# Editing a nanobody against a helix-turn-helix protein

The target is a helix-turn-helix protein from Sphingomonadaceae, and the site spans several helices and their neighbouring loops. The binder is a 118-residue nanobody.

Target sequence: MALKDLKGSVFSVSEDLIEDIVRSYVRYDSDEKSIVMTPEAASLSNKVKVLVYLTANEGWPYVIDDYTVQPLAPKDMEAPLGMKGGSLRPTLRALEADNFIRKMGSGYRVIAANLAKVKSHLGSGK

Starting nanobody: QVQLVESGGGLVQPGGSLRLSCVDSRSTFGLDTKNWYRQAPGKERELVAALGWSGGTYYADSVKGRFTISRDNAKNTVYLQMRDLKPEDTAVYYCNLMLFSPDGLDPWGQGTQVTVSS

The site mixes nonpolar target residues, including Val48, Pro90, Phe100 and Leu122, with charged ones, including Lys47, Arg93 and Asp98. Numbering is sequential along each chain and follows no antibody scheme. Every structure here, and every gain, loss or tie, is computed rather than measured.

## Round 1

Binder Thr33 in CDR1 hydrogen-bonds to target Lys47 and Asp98 and rests on Ala94, while binder Pro102 in CDR3 grazes target Leu44 and its neighbours. What does T33I+P102H do?

The pair scores below the starting design, which remains the running best. No reliable pose emerges. Isoleucine lacks threonine's hydrogen-bonding hydroxyl, a plausible cost, though either edit could be responsible.

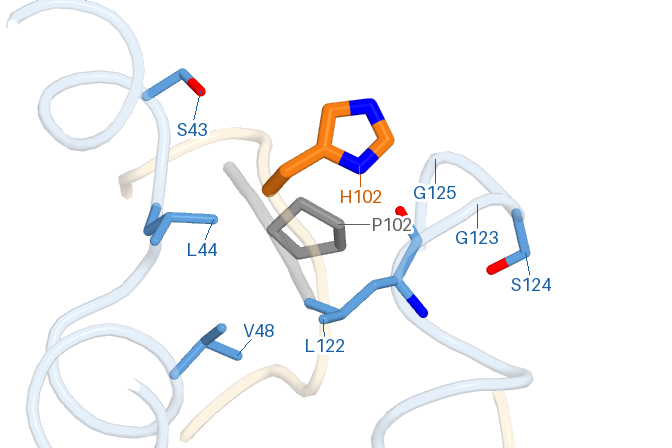
P102H is shown with the old side chain gray, the new one orange, and target residues including Leu44, Val48 and Leu122 blue. Only one of the repeated predictions is pictured each time, with dashes for its possible hydrogen bonds; a bond that most other predictions lack is treated as absent in the text.

## Round 2

Binder Tyr58 in CDR2 lies against target Arg93. How does Y58F, which removes its hydroxyl, compare?

It scores about level with the running best and is not kept. Phenylalanine still meets Arg93, and binder Leu31 gains contact with target Lys117. The ring probably matters more here than the hydroxyl.

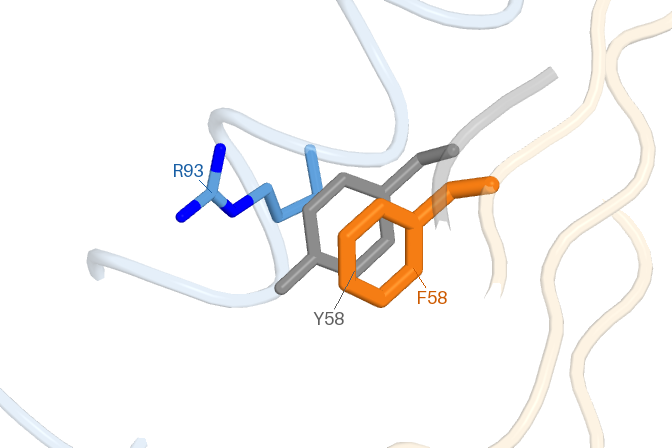
Y58F appears beside target Arg93.

## Round 3

Binder Ser54 in CDR2 hydrogen-bonds to the backbone of target Asp98, and binder Tyr58 meets target Arg93. What follows from S54N+Y58T?

The predicted effect is negative, and the binder cannot be placed with confidence. Threonine may be too short to replace the ring against Arg93, but that edit is not tested alone.

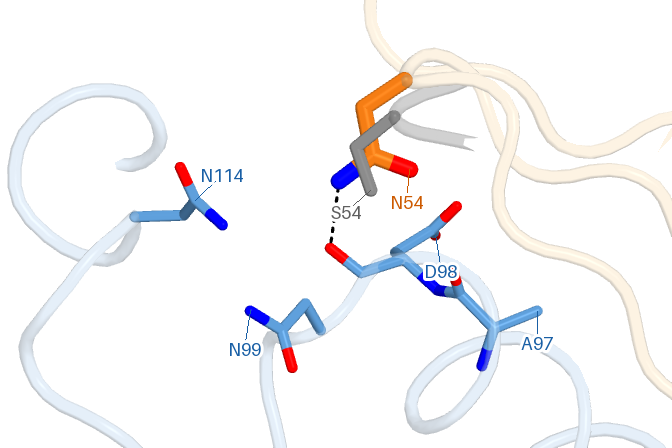
S54N is drawn with target Ala97, Asp98, Asn99 and Asn114.

## Round 4

Binder Gly56 in CDR2 brushes target Ala97, and binder Leu99 in CDR3 lightly contacts target Ser45 and Lys47. How does G56N+L99G fare?

It is inferior by the score, with no dependable pose. Removing glycine from one loop and adding it to another may alter their shapes; such faint contacts explain little.

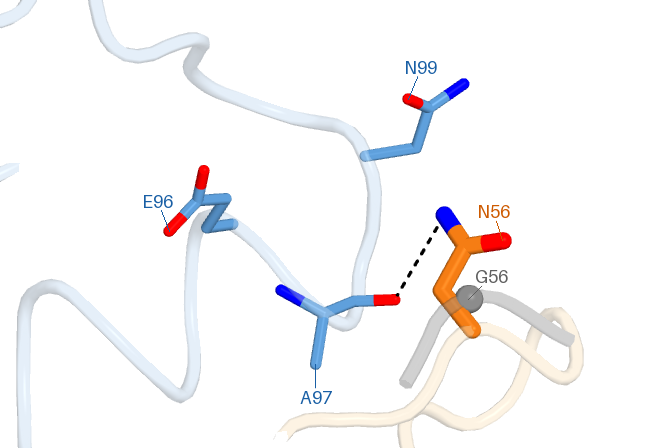
G56N appears with target Glu96, Ala97 and Asn99.

## Round 5

Binder Tyr58 leans on target Arg93, while binder Met98 in CDR3 sits against target Lys47, Pro90, Thr91 and Ala94. What is the effect of Y58W+M98Y?

The variant is predicted to bind more weakly, and its placement is uncertain. Both edits add bulk, and a rigid ring may fit poorly where methionine can bend.

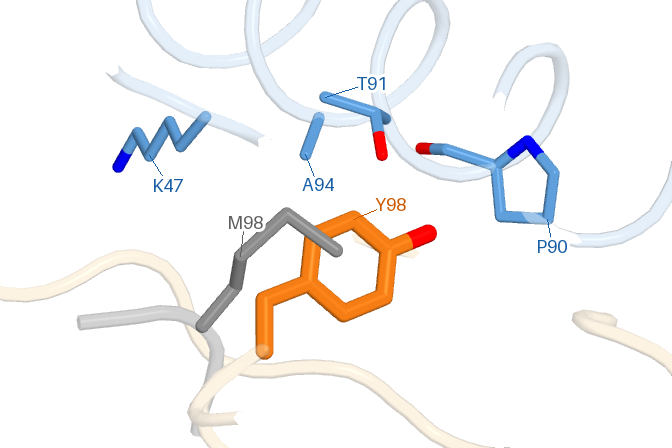
M98Y is laid onto the earlier pose beside target Lys47, Pro90, Thr91 and Ala94.

## Round 6

Binder Ser54 bonds to the target's Asp98 backbone, and binder Leu99 skims target Ser45 and Lys47. Where does S54R+L99I land?

It scores below the running best and yields no trustworthy pose. A long arginine might crowd CDR2, or isoleucine's branching near the backbone might strain CDR3.

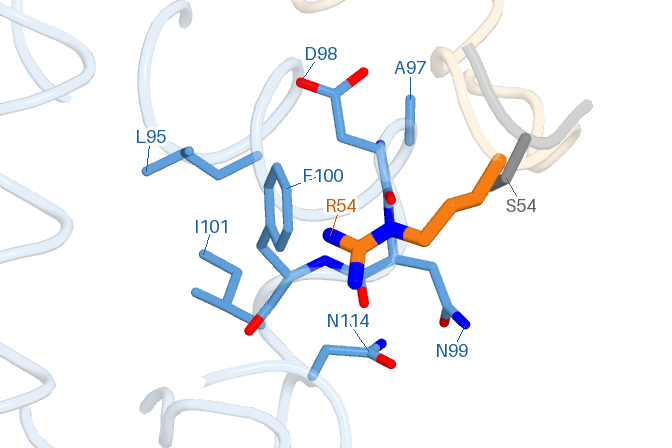
S54R is overlaid on the earlier pose near target Ala97, Asp98 and Asn99.

## Round 7

Binder Phe100 in CDR3 nestles among the target's Lys47, Leu51, Phe100, His121 and Leu122. What happens with F100Y?

The predicted effect is negative, leaving the pose unresolved. The only addition is a hydroxyl, which suggests that this largely nonpolar pocket lacks the room or a bonding partner for it.

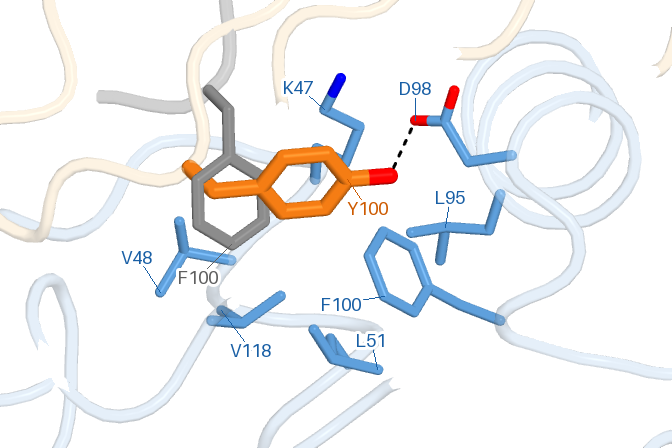
F100Y is shown among target residues including Lys47, Leu51 and Phe100.

## Round 8

Binder Asp32 in CDR1 just reaches target Lys47 and Asp98, and binder Pro102 grazes the surface around target Leu44. How does D32W+P102Q compare?

It is inferior by the score, and no convincing complex emerges. The marginal original contacts do not reveal why.

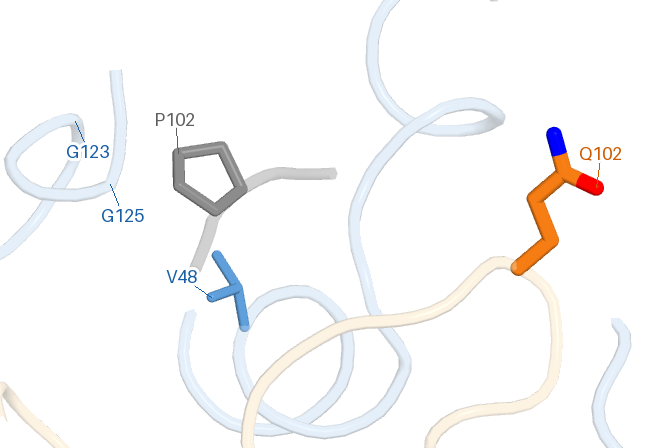
P102Q is laid onto the earlier pose with target Val48, Gly123 and Gly125.

## Round 9

Binder Gly56 brushes target Ala97, and binder Phe100 occupies the pocket lined by target Leu51 and Leu122. What does G56S+F100D do?

Binding is predicted to be weaker, with no settled pose, so the starting design is still the running best. Burying aspartate's charge among nonpolar groups is a likely penalty, although G56S may contribute.

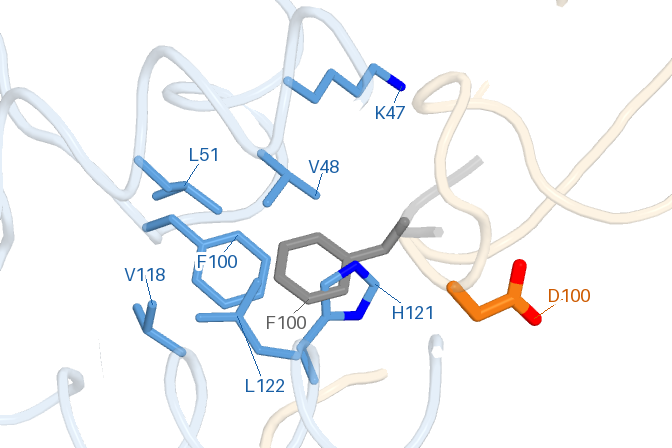
F100D appears among target residues including Lys47, Leu51, His121 and Leu122.

## Round 10

Binder Phe29 in CDR1 makes no lasting contact with the target. What comes of F29D?

The edit is superior by the score and enters the running best. Aspartate makes no lasting contact either, so the contacts do not explain the gain. A polar residue may simply suit this part of the loop.

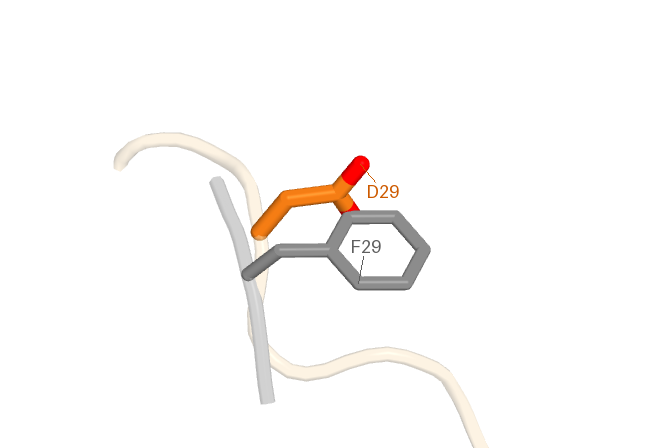
F29D is shown with no target residue near enough to draw.

## Round 11

Binder Leu31 in CDR1 rests on target His121 and hydrogen-bonds through its backbone to target Lys47. The backbone of binder Leu99 now bonds to target Ser45. How does L31V+L99Q fare?

It scores far below the running best and cannot be reliably positioned. Shortening one leucine and making the other polar could disturb both packing and backbone geometry, but the effects cannot be separated.

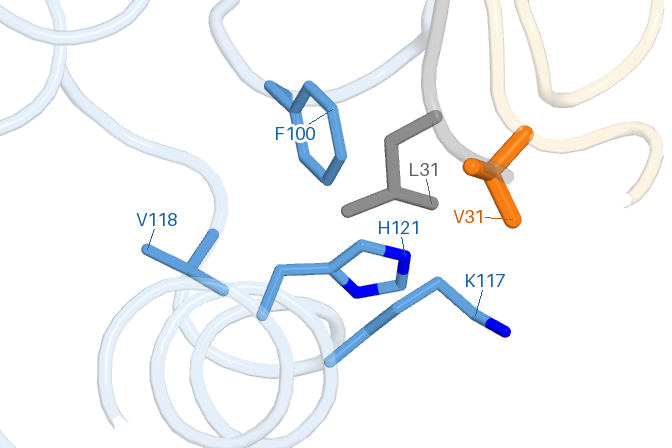
L31V is overlaid on the earlier pose with target Phe100, Lys117, Val118 and His121.

## Round 12

Binder Phe100 now contacts target Lys47, Val48, Leu51, Val118, His121 and Leu122, while binder Pro102 skims target Ser43, Leu44 and Ser45. What follows from F100L+P102L?

The variant is predicted to bind more tightly, and both edits carry forward. Binder Leu100 keeps contact with target Lys47, Val48 and His121, and its backbone gains a hydrogen bond to His121. Binder Leu102 settles against target Leu44 and Leu122. The leucines may cover this nonpolar patch better together, though neither is tested alone.

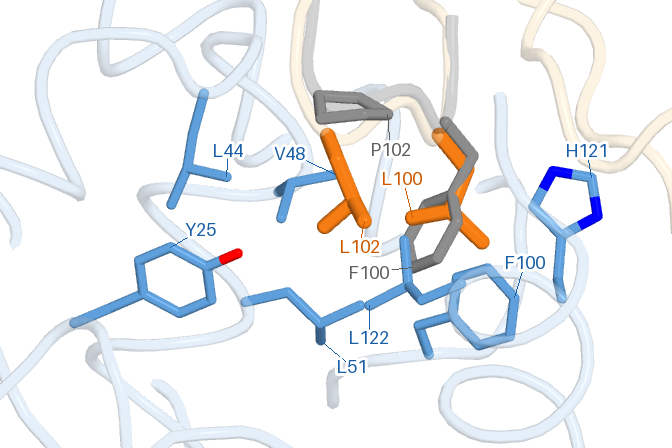
F100L+P102L is drawn with target residues including Leu44, Val48, His121 and Leu122.

## Round 13

Binder Ser54 bonds to the target's Asp98 backbone, and the backbone of binder Leu99 bonds to target Ser45. What does S54N+L99V change?

The predicted effect is negative, although both bonds survive. Binder Leu100 trades target Val48 for Leu122, binder Ser101 loses its backbone bond with target Ser45, and binder Leu102 leaves target Leu44. These shifts cluster in CDR3, suggesting that valine repositions that loop.

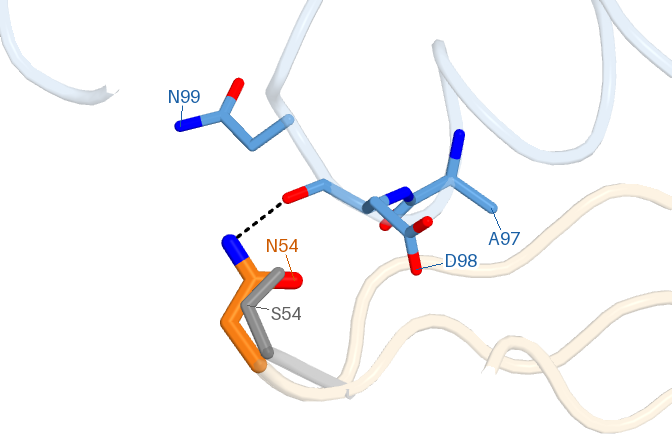
S54N appears beside target Ala97, Asp98 and Asn99.

## Round 14

Binder Trp53 in CDR2 hydrogen-bonds with target Asp98 and lies against the target's Asp98, Phe100 and Lys117. Binder Leu100 meets target Lys47, Val48 and His121. How does W53P+L100V compare?

It is far inferior by the score, with no credible pose. Proline removes both a broad ring and a backbone hydrogen-bond donor, while valine has less reach into the pocket. Either could undermine the interface.

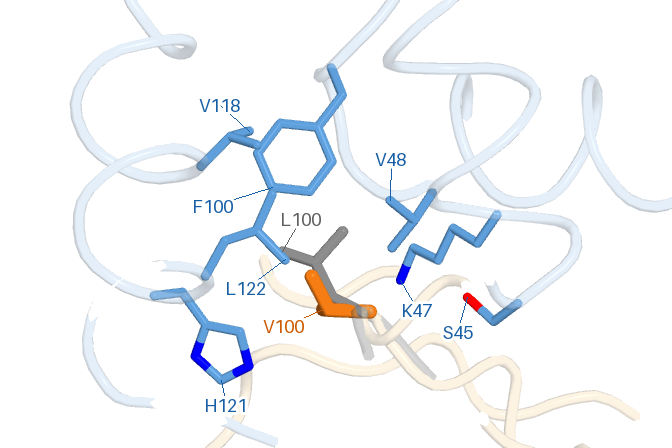
L100V is laid onto the earlier pose near target Lys47, Val48 and His121.

## Round 15

Binder Ser54 still bonds to the target's Asp98 backbone, and binder Asp103 in CDR3 forms a salt bridge with target Lys126. Where does S54N+D103Y land?

It scores above the running best and replaces it. Binder Asn54 only brushes target Ala97, Asp98 and Asn99, and binder Tyr103 grazes target Ser43, so the contacts do not account for the gain. Since S54N is tolerated here, its partners look the likelier causes of the setbacks in rounds 3 and 13.

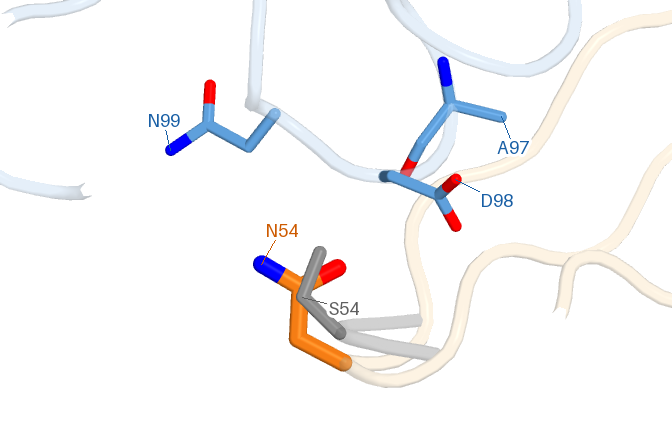
S54N is shown with target Ala97, Asp98 and Asn99.

## Round 16

Binder Leu100 now rests among target Lys47, Phe100, Val118 and His121, and the backbone of binder Ser101 bonds to target Ser45. What happens with L100E+S101T?

The predicted effect is strongly negative, and the pose is uncertain. As in round 9, a charge in the nonpolar pocket is the probable cost, though the accompanying edit may share the blame.

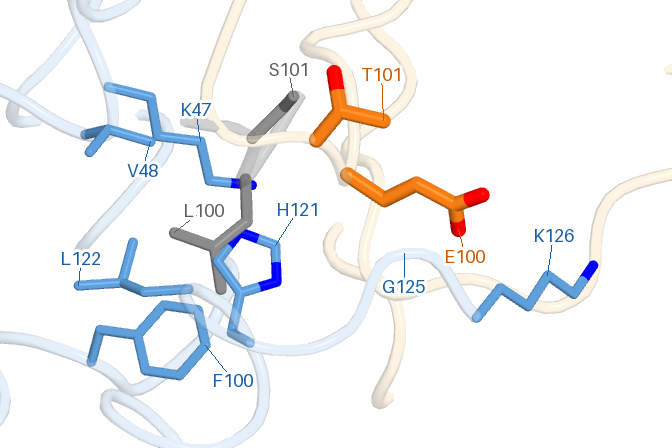
L100E+S101T appears with target residues including Lys47, Val48, Phe100 and His121.

## Round 17

Binder Gly30 in CDR1 makes glancing contact with target His121, as binder Tyr103 does with target Ser43. How does G30S+Y103G fare?

The pair is superior by the score and is kept. Ser30 has no persistent target contact, and Gly103 still only grazes Ser43. The contacts offer no explanation, although a change in loop flexibility is possible.

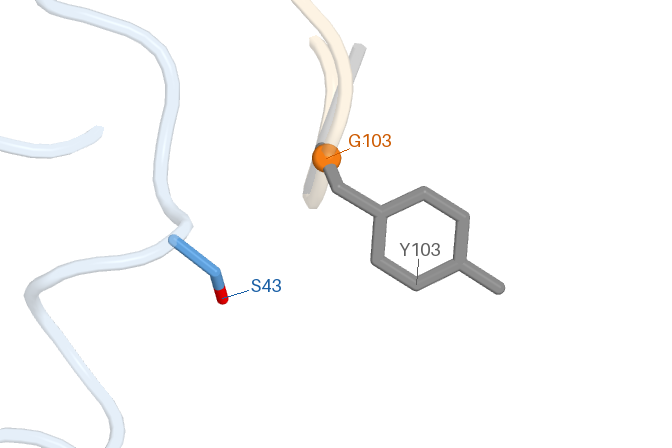
Y103G is drawn beside target Ser43.

## Round 18

Binder Thr33 hydrogen-bonds to target Lys47 and Asp98 and sits against Ala94 and Asp98. What does T33D do?

The variant is predicted to bind far more weakly and has no reliable pose. Aspartate might pair with Lys47, but it probably repels Asp98 and cannot donate a hydrogen bond as threonine does.

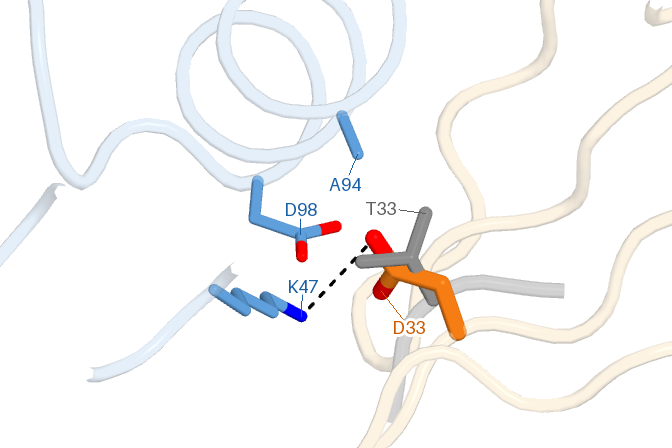
T33D appears with target Lys47, Ala94 and Asp98.

## What the target wants from a binder

The overall best is the design from round 17, which scores far above the start and has a confidently predicted interface. Relative to the start, it carries F29D+G30S+S54N+F100L+P102L+D103G.

Final nanobody: QVQLVESGGGLVQPGGSLRLSCVDSRSTDSLDTKNWYRQAPGKERELVAALGWNGGTYYADSVKGRFTISRDNAKNTVYLQMRDLKPEDTAVYYCNLMLLSLGGLDPWGQGTQVTVSS

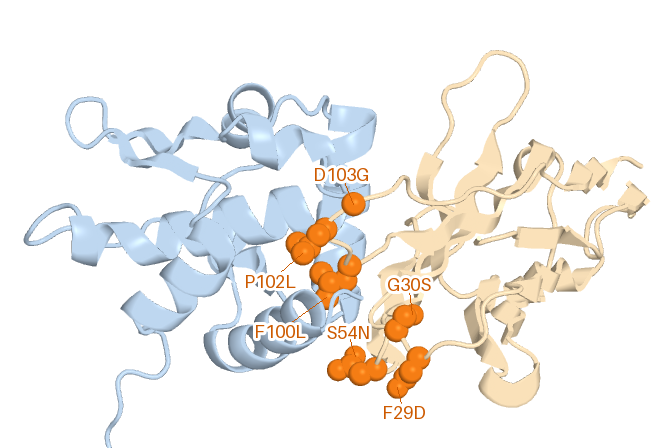
The final complex shows the target in pale blue, the binder in pale orange, and side chains that differ from the start as orange spheres.

Around target Lys47 and Asp98, the predictions favor keeping binder Thr33, whose small, neutral side chain can bond to both charges. Binder Leu31 and Trp53 flank it with nonpolar packing and hydrogen bonds, though each is changed only in a pair.

Along the target helix from Pro90 to Ala94, the modelled interface uses binder Met98, framework Tyr37 and Leu47, and a ring at position 58, where tyrosine and phenylalanine score alike.

For the target's nonpolar patch around Leu44, Val48 and Leu122, the predictions favor leucines at binder positions 100 and 102 together, with the backbones of binder Leu99 and Ser101 bonded to target Ser45. Binder positions 29, 30, 54 and 103 accept changes and end with little or no target contact.

The predictions argue against aspartate at binder position 33 and tyrosine at 100. Less directly, paired edits warn against an acidic residue at 100, replacing Leu99, or removing the rings at 53 and 58.